# Editing a minibinder against SdhE

The target is the FAD assembly factor SdhE from Hyphomicrobiales.

Target sequence: MTLHDPHETRRKRLLWRATRRGIKEMDLIVGGFAAANLAGMDSDTLDAFERLLDIPDTDLLAYATNQATIPLHLKSALLEAVLVFRPDVTR

Starting binder: PSPEERERARRQLASDAKVLLPIASNALRRRGRGREARRLRRIYERRVRIGTSPANRALHEREMGRLRALAAQ

In silico complex, binder last:
């Protein structure tokens, strides 16, 4: 309801990071996922998403295209949801 | 499975639900299915309040699979 979401600045920063990746496909997938879902993330999920953004784009692309297996220490429900996201704009 | 393994599995399922429920609910809203999104949220809020029983584990796991499928959309 209110604009006093205690994570508002953090969500805006994370959205900016997600949409400025440097690989166009990752901008669309990660940025699109962030635009659709950041508002609904609680603090723990925001922490997990922020850690996900530290993964190099080349690694994320390799996971998304099945060119590499996601390492066990990175595997999570959130990462898997991001990697399969299909932005409507690119259909 | 030992009591410790069962408890860890339950915590993992609850943790996955915490992550996937908002994503699945939002995917439903984006597709014009807002009533279904609200119903889904109410179901899981009720389950948290009542607690998950061992008798409902298979149903809980099936529901997590459904949430993952919705979250992938």
């Amino acid at each position: 309801m209110t604009l006093h979401d205690p994570h508002e600045t953090r969500r805006k920063r994370l959205l900016w990071r997600a949409t400025r990746r440097g690989i166009k496909e990752m901008d669309l997938i990660v940025g699109g996922f962030a635009a659709a879902n950041l508002a609904g993330m609680d603090s723990d999920t925001l922490d997990a998403f922020e850690r996900l953004l530290d993964i190099p784009d080349t690694d994320l692309l390799a996971y998304a295209t099945n060119q590499a297996t996601i390492p066990l220490h990175l595997k999570s429900a959130l990462l898997e949801a991001v990697l399969v996201f299909r932005p409507d704009v690119t259909r | 499975p030992s009591p410790e393994e069962r408890e860890r599995a339950r915590r993992q399922l609850a943790s996955d639900a915490k992550v996937l429920l908002p994503i699945a609910s939002n995917a439903l809203r984006r597709r014009g299915r807002g009533r279904e999104a609200r119903r889904l949220r109410r179901i899981y809020e009720r389950r948290v309040r009542i607690g998950t029983s061992p008798a409902n584990r298979a149903l809980h796991e099936r529901e997590m699979g459904r949430l993952r499928a919705l979250a992938a959309q």

All structures and binding outcomes here are computed predictions, not measurements.

## Variant 1: K to Y at position 18, A to M at position 72

How do these binder edits compare with the starting design, the first baseline?

Result: The variant scores below it. Binder K18 forms salt bridges with target D42 and D44, and binder A72 rests against target V84. Tyrosine lacks the charge for those bridges and methionine needs more room, so either could be responsible. The variant cannot be placed reliably, leaving its contacts unknown.

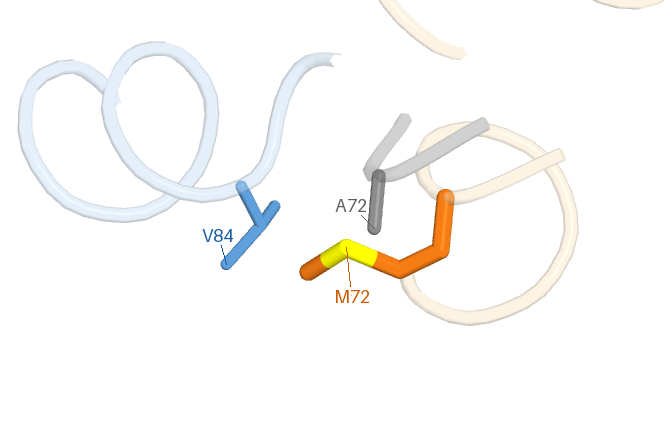
A to M at position 72 near target V84, overlaid on the earlier pose, with the old side chain gray, the new orange and target residues blue. Here and below, any dashes link polar atoms that lie close in one sampled model; the text follows the consensus of the predictions, so the two can differ.

## Variant 2: N to F at position 26, A to S at position 71

What happens with a ring in helix 1 and a hydroxyl in helix 3?

Result: This pair scores below the baseline, with an uncertain pose. Binder N26 hydrogen-bonds to target N37 and the backbone of target A36, which a phenylalanine side chain cannot do. Binder A71 has no lasting contact, making position 26 the likelier cause.

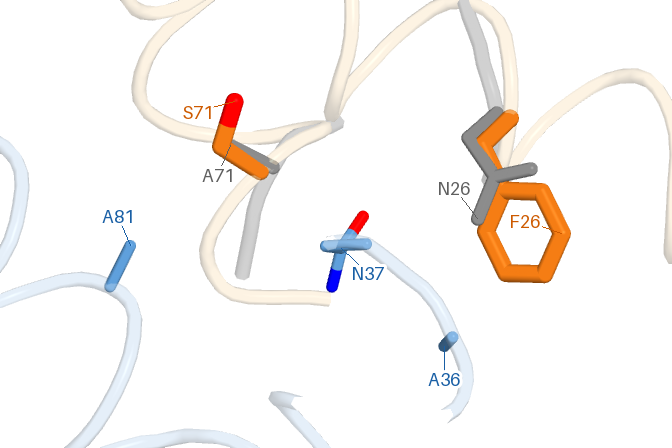
N to F at position 26 and A to S at position 71, overlaid on the earlier pose near target A36, N37 and A81.

## Variant 3: P to N at position 22, I to M at position 23, A to W at position 72

How does this trio fare?

Result: It scores below the baseline and finds no dependable pose. Binder P22 grazes target G40, I23 lies against target F33 and N37, and A72 meets target V84. Flexible methionine may fit less snugly than branched isoleucine, or tryptophan may be too bulky.

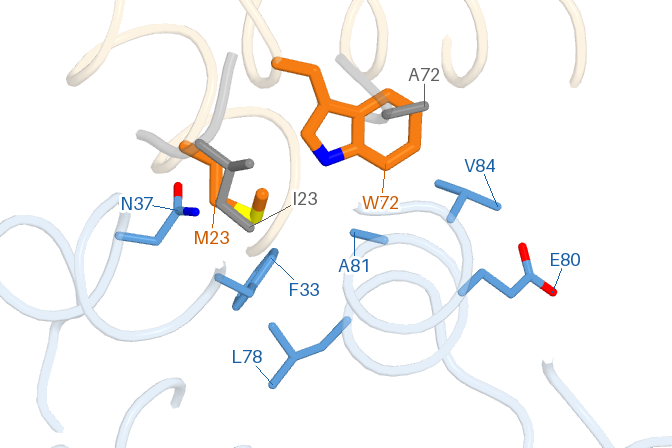
I to M at position 23 and A to W at position 72, with target F33, N37, L78, E80, A81 and V84.

## Variant 4: G to D at position 34, P to R at position 54, E to Q at position 63

What follows from these edits in helices 2 and 3?

Result: The variant scores above the baseline and replaces it. None of these positions holds a contact with the target before or after, so contacts do not explain the gain. Replacing glycine and proline might steady the helices.

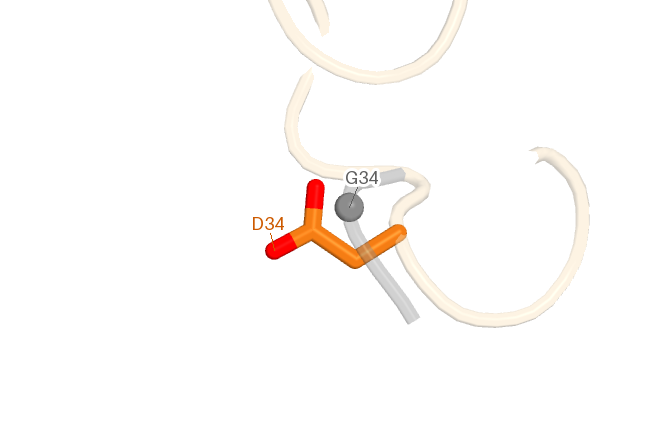
G to D at position 34, with no target residue near enough to draw.

## Variant 5: D to Q at position 16, A to T at position 71, Q to K at position 73

How does the new baseline respond to these polar side chains?

Result: The variant scores far below it, and its placement is unreliable. Binder D16 sits against target A77, while A71 and Q73 only brush target A81 and R86, respectively. Glutamine may be too long at 16, and lysine could repel target R86, but the effects cannot be separated.

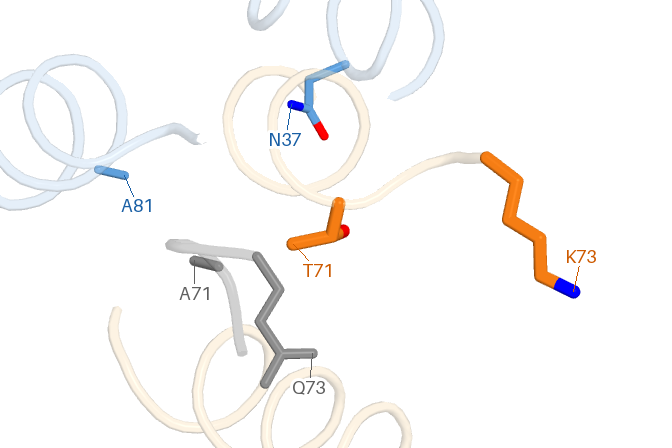
A to T at position 71 and Q to K at position 73, overlaid on the earlier pose with target N37 and A81.

## Variant 6: I to V at position 23, R to M at position 30, A to K at position 72

Where does this combination land?

Result: It scores far below the baseline, with no trustworthy pose. Valine offers less surface where binder I23 meets target F33 and N37. Methionine removes the charge of binder R30, which skims target A36 and F85, and lysine adds one where binder A72 meets nonpolar target V84. Any of these could contribute.

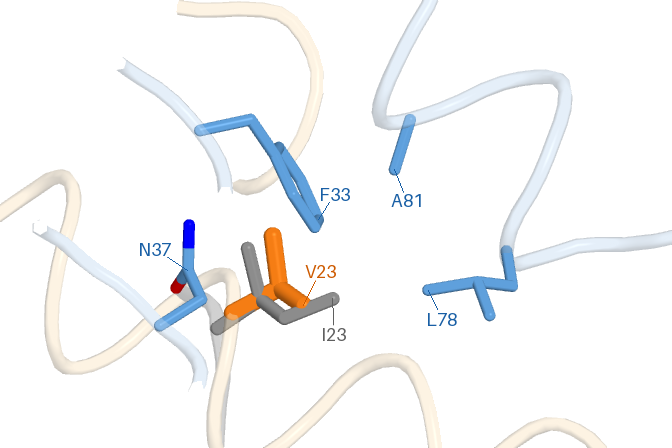
I to V at position 23, with target F33, N37, L78 and A81.

## Variant 7: D to V at position 16, V to L at position 19, N to Y at position 26

What does a more hydrophobic helix 1 do?

Result: The design scores far below the baseline and cannot be docked with confidence. Binder D16 and V19 nestle against target A77 and L78, respectively, and binder N26 hydrogen-bonds to the backbone of target A36. The new shapes may fit poorly, and tyrosine probably cannot reproduce the short amide's bond.

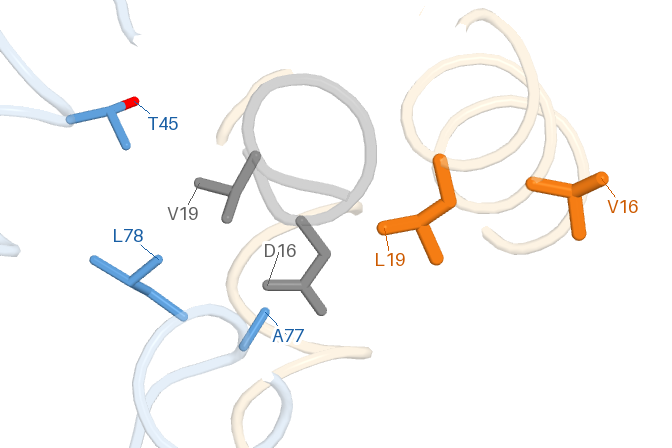
V to L at position 19 and D to V at position 16, overlaid on the earlier pose near target T45, A77 and L78.

## Variant 8: N to L at position 56, H to K at position 60

How do these two helix 3 edits compare?

Result: Together they score far above the baseline and are carried forward. Neither position has a steady target contact before or after, but the pose shifts. Binder I23 gains contact with target A81, and binder M64 with target E80. Binder K18 loses its bridge to target D44, and binder A72 leaves target V84. The edits may act indirectly, perhaps by changing how helix 3 sits.

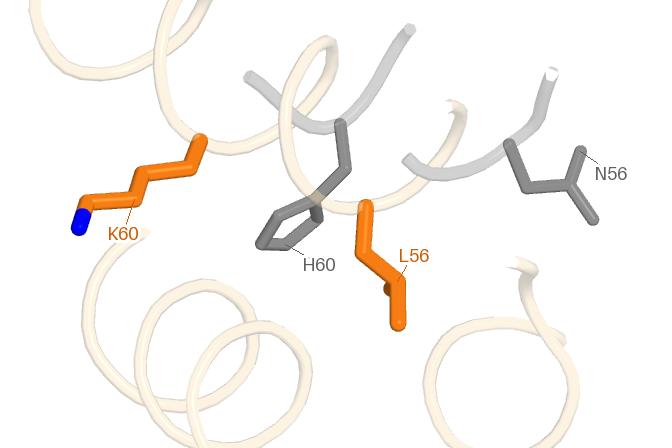
H to K at position 60 and N to L at position 56, with the old binder overlaid on the new pose and no target residue in range.

## Variant 9: R to A at position 41, R to N at position 68

What is the effect of replacing two arginines?

Result: The variant scores far below the new baseline. Position 41 has no steady target contact either way. Binder R68 lightly touches target E80 and V84, whereas N68 holds no contact, and binder M64 also loses target E80. A long, positive side chain plausibly helps keep helix 3 near that acidic residue, though position 41 could matter too.

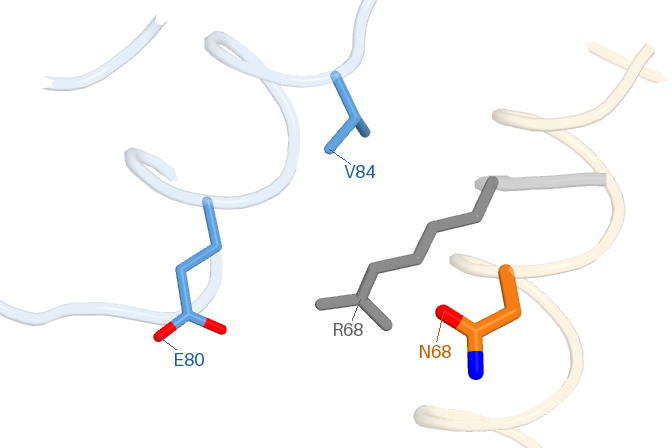
R to N at position 68, with target E80 and V84.

## Variant 10: L to N at position 20, A to N at position 71

How does the binder fare with two added asparagines?

Result: It scores far below the baseline, and the pose becomes uncertain. Binder L20 presses against target A77, while binder A71 just reaches target V84 and R86. A polar amide at 20 likely suits alanine's methyl group less well than leucine does.

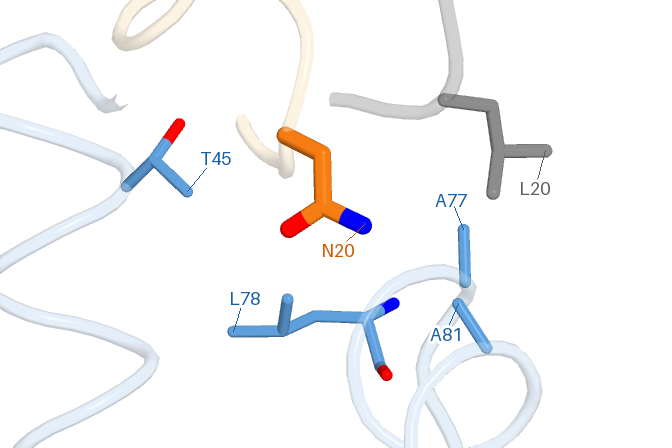
L to N at position 20, overlaid on the earlier pose near target T45, A77, L78 and A81.

## Variant 11: N to F at position 26, R to W at position 30, A to Q at position 71

What comes of two aromatic rings and a glutamine?

Result: This set scores far below the baseline, without a reliable pose. F26 cannot make the hydrogen bonds of binder N26 to target A36 and N37. Tryptophan may crowd the spot where binder R30 now lies against target F85. Binder A71 has only glancing contact with target V84 and R86.

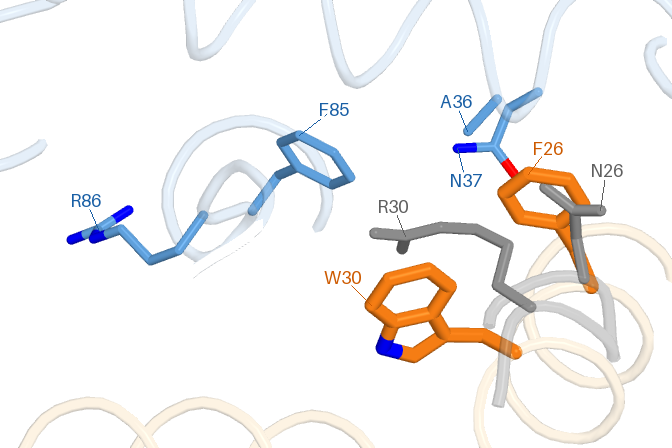
R to W at position 30 and N to F at position 26, overlaid on the earlier pose near target A36, N37, F85 and R86.

## Variant 12: R to L at position 33, E to G at position 36, A to Q at position 58

What happens when a loop changes along with helices 2 and 3?

Result: The variant scores far below the baseline. The edited positions have no steady target contacts before or after, yet the contact changes of variant 8 reverse. Binder I23 and M64 lose target A81 and E80, while binder K18 and A72 regain target D44 and V84. Glycine may loosen helix 2.

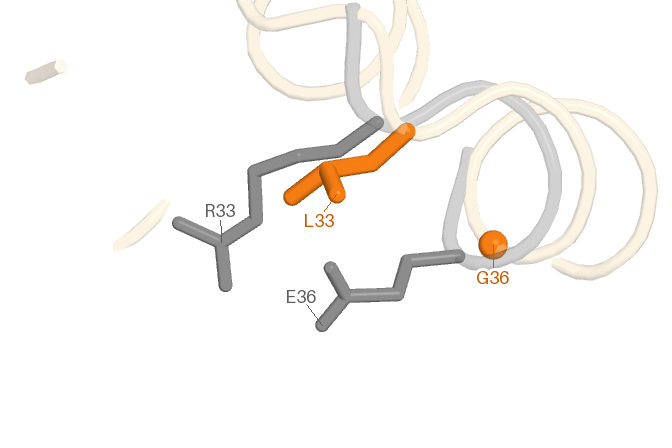
R to L at position 33 and E to G at position 36, with no target residue close by.

## Variant 13: P to H at position 1, E to G at position 36, A to M at position 58

How does G36 do with different partners?

Result: Again the design scores far below the baseline. These positions also lack steady target contacts in either form. Binder M64 loses target E80, and binder A72 returns to target V84. The shared glycine is a suspect, but both variants also alter position 58.

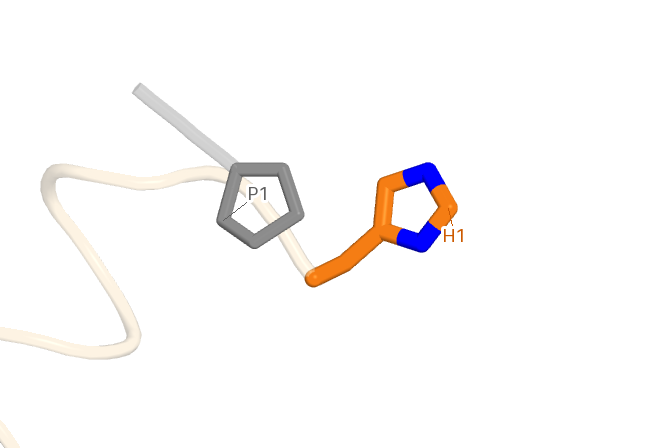
P to H at position 1, with the old binder overlaid on the new pose and no target residue nearby.

## Variant 14: I to A at position 23, R to K at position 30, L to K at position 67

Where do an alanine and two lysines leave the design?

Result: It scores far below the baseline, with its position on the target unresolved. Alanine probably leaves a gap where binder I23 spans target F33, N37 and A81. K30 lacks the flat end group of binder R30, which meets target F85. K67 brings charge to where binder L67 brushes nonpolar target A81 and V84.

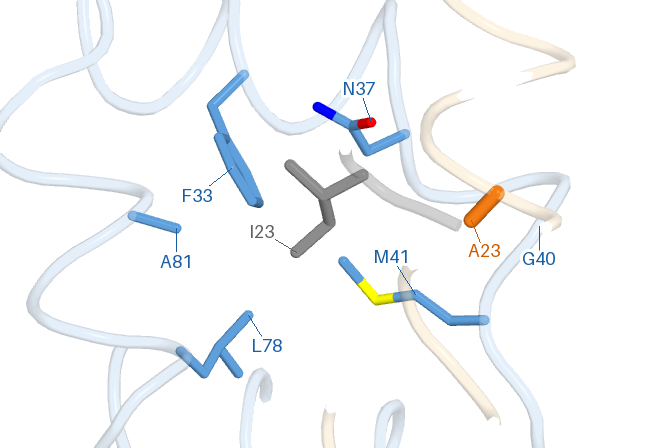
I to A at position 23, overlaid on the earlier pose near target F33, N37, G40, M41, L78 and A81.

## Variant 15: D to F at position 16, V to L at position 19

What do larger side chains do here?

Result: The pair scores far below the baseline and yields no convincing pose. Binder D16 and V19 already touch target A77 and L78, so there may be little spare room. As in variant 7, leucine at 19 is not tested alone.

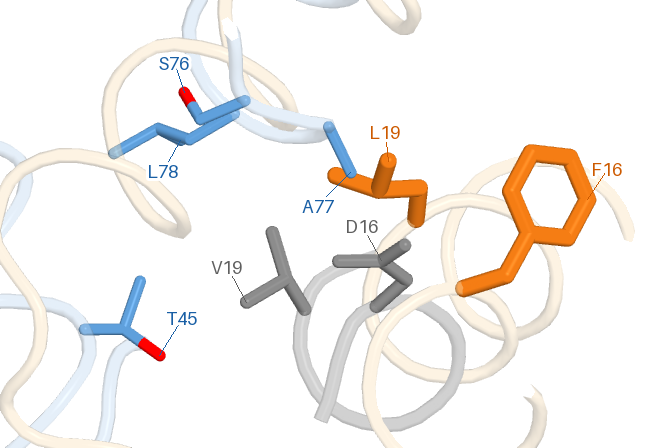
D to F at position 16 and V to L at position 19, overlaid on the earlier pose near target T45, S76, A77 and L78.

## Variant 16: S to I at position 53, R to Q at position 62

How does this helix 3 pair compare?

Result: It scores above the baseline and takes its place. Neither position makes a steady target contact before or after, so the contacts offer no explanation.

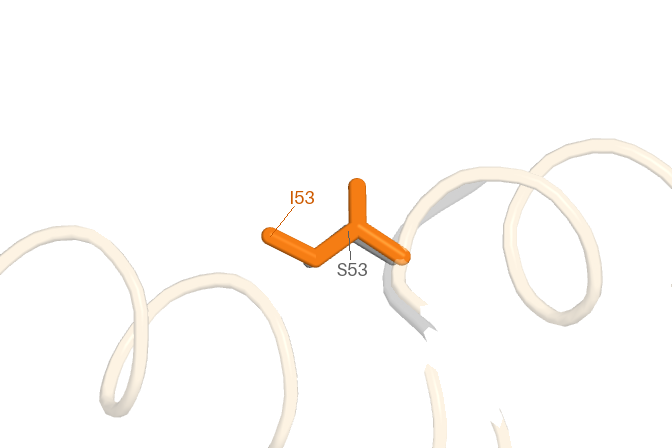
S to I at position 53, with no target residue within drawing distance.

## Variant 17: D to I at position 16, R to Y at position 30, R to N at position 31

What follows when three charged residues become neutral?

Result: The variant scores far below the baseline, and its pose is doubtful. Binder D16 and R30 lie against target A77 and F85, and binder R31 forms a salt bridge with target D88. Asparagine cannot supply that bridge, a plausible cost alongside the altered shapes at 16 and 30.

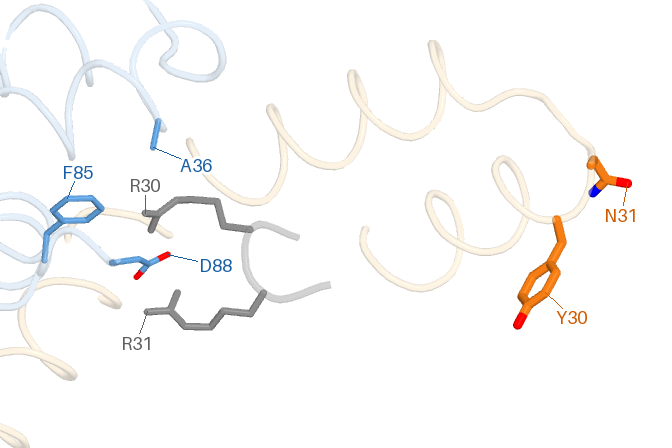
R to Y at position 30 and R to N at position 31, overlaid on the earlier pose near target A36, F85 and D88.

## What this target wants from a binder

The best design is variant 16, which also carries the edits of variants 4 and 8. It scores far above the start, and its interface is predicted with confidence.

Final binder: PSPEERERARRQLASDAKVLLPIASNALRRRGRDREARRLRRIYERRVRIGTIRALRALKEQQMGRLRALAAQ

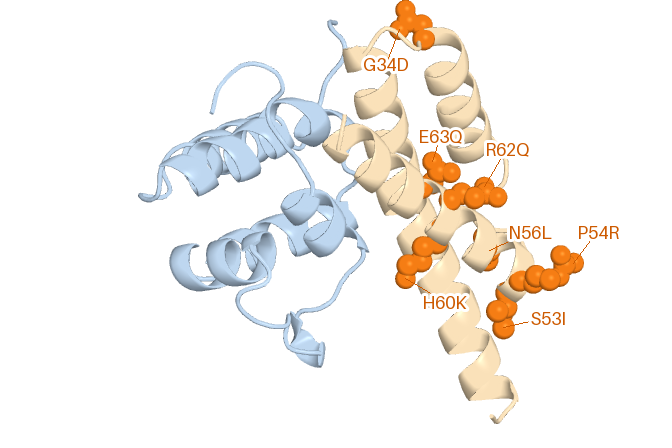
The final complex, with the target pale blue, the binder pale orange and side chains that differ from the start as orange spheres.

The predictions favor keeping binder helix 1 as the main contact surface. It offers aliphatic V19 to target L78, L20 to target A77, and I23 to target F33, N37 and A81. Compact binder D16 also meets target A77, and the amide of binder N26 hydrogen-bonds to target N37 and the backbone of target A36.

Long side chains complete the modelled interface. Positive binder K18, R31 and R68 pair with target D42, D88 and E80, respectively. Binder R30 rests against target F85, and binder M64 against target E80.

The predictions disfavor variants that put rings at binder positions 26 or 30, resize the hydrophobic contacts, remove the salt-bridging charges or place glycine at 36. Every gain comes from positions without steady target contact, so the favored approach is to preserve the binding face and vary the scaffold around it, although such edits can also score far below the baseline. Because all edits come in groups, these preferences for individual residues remain inferences.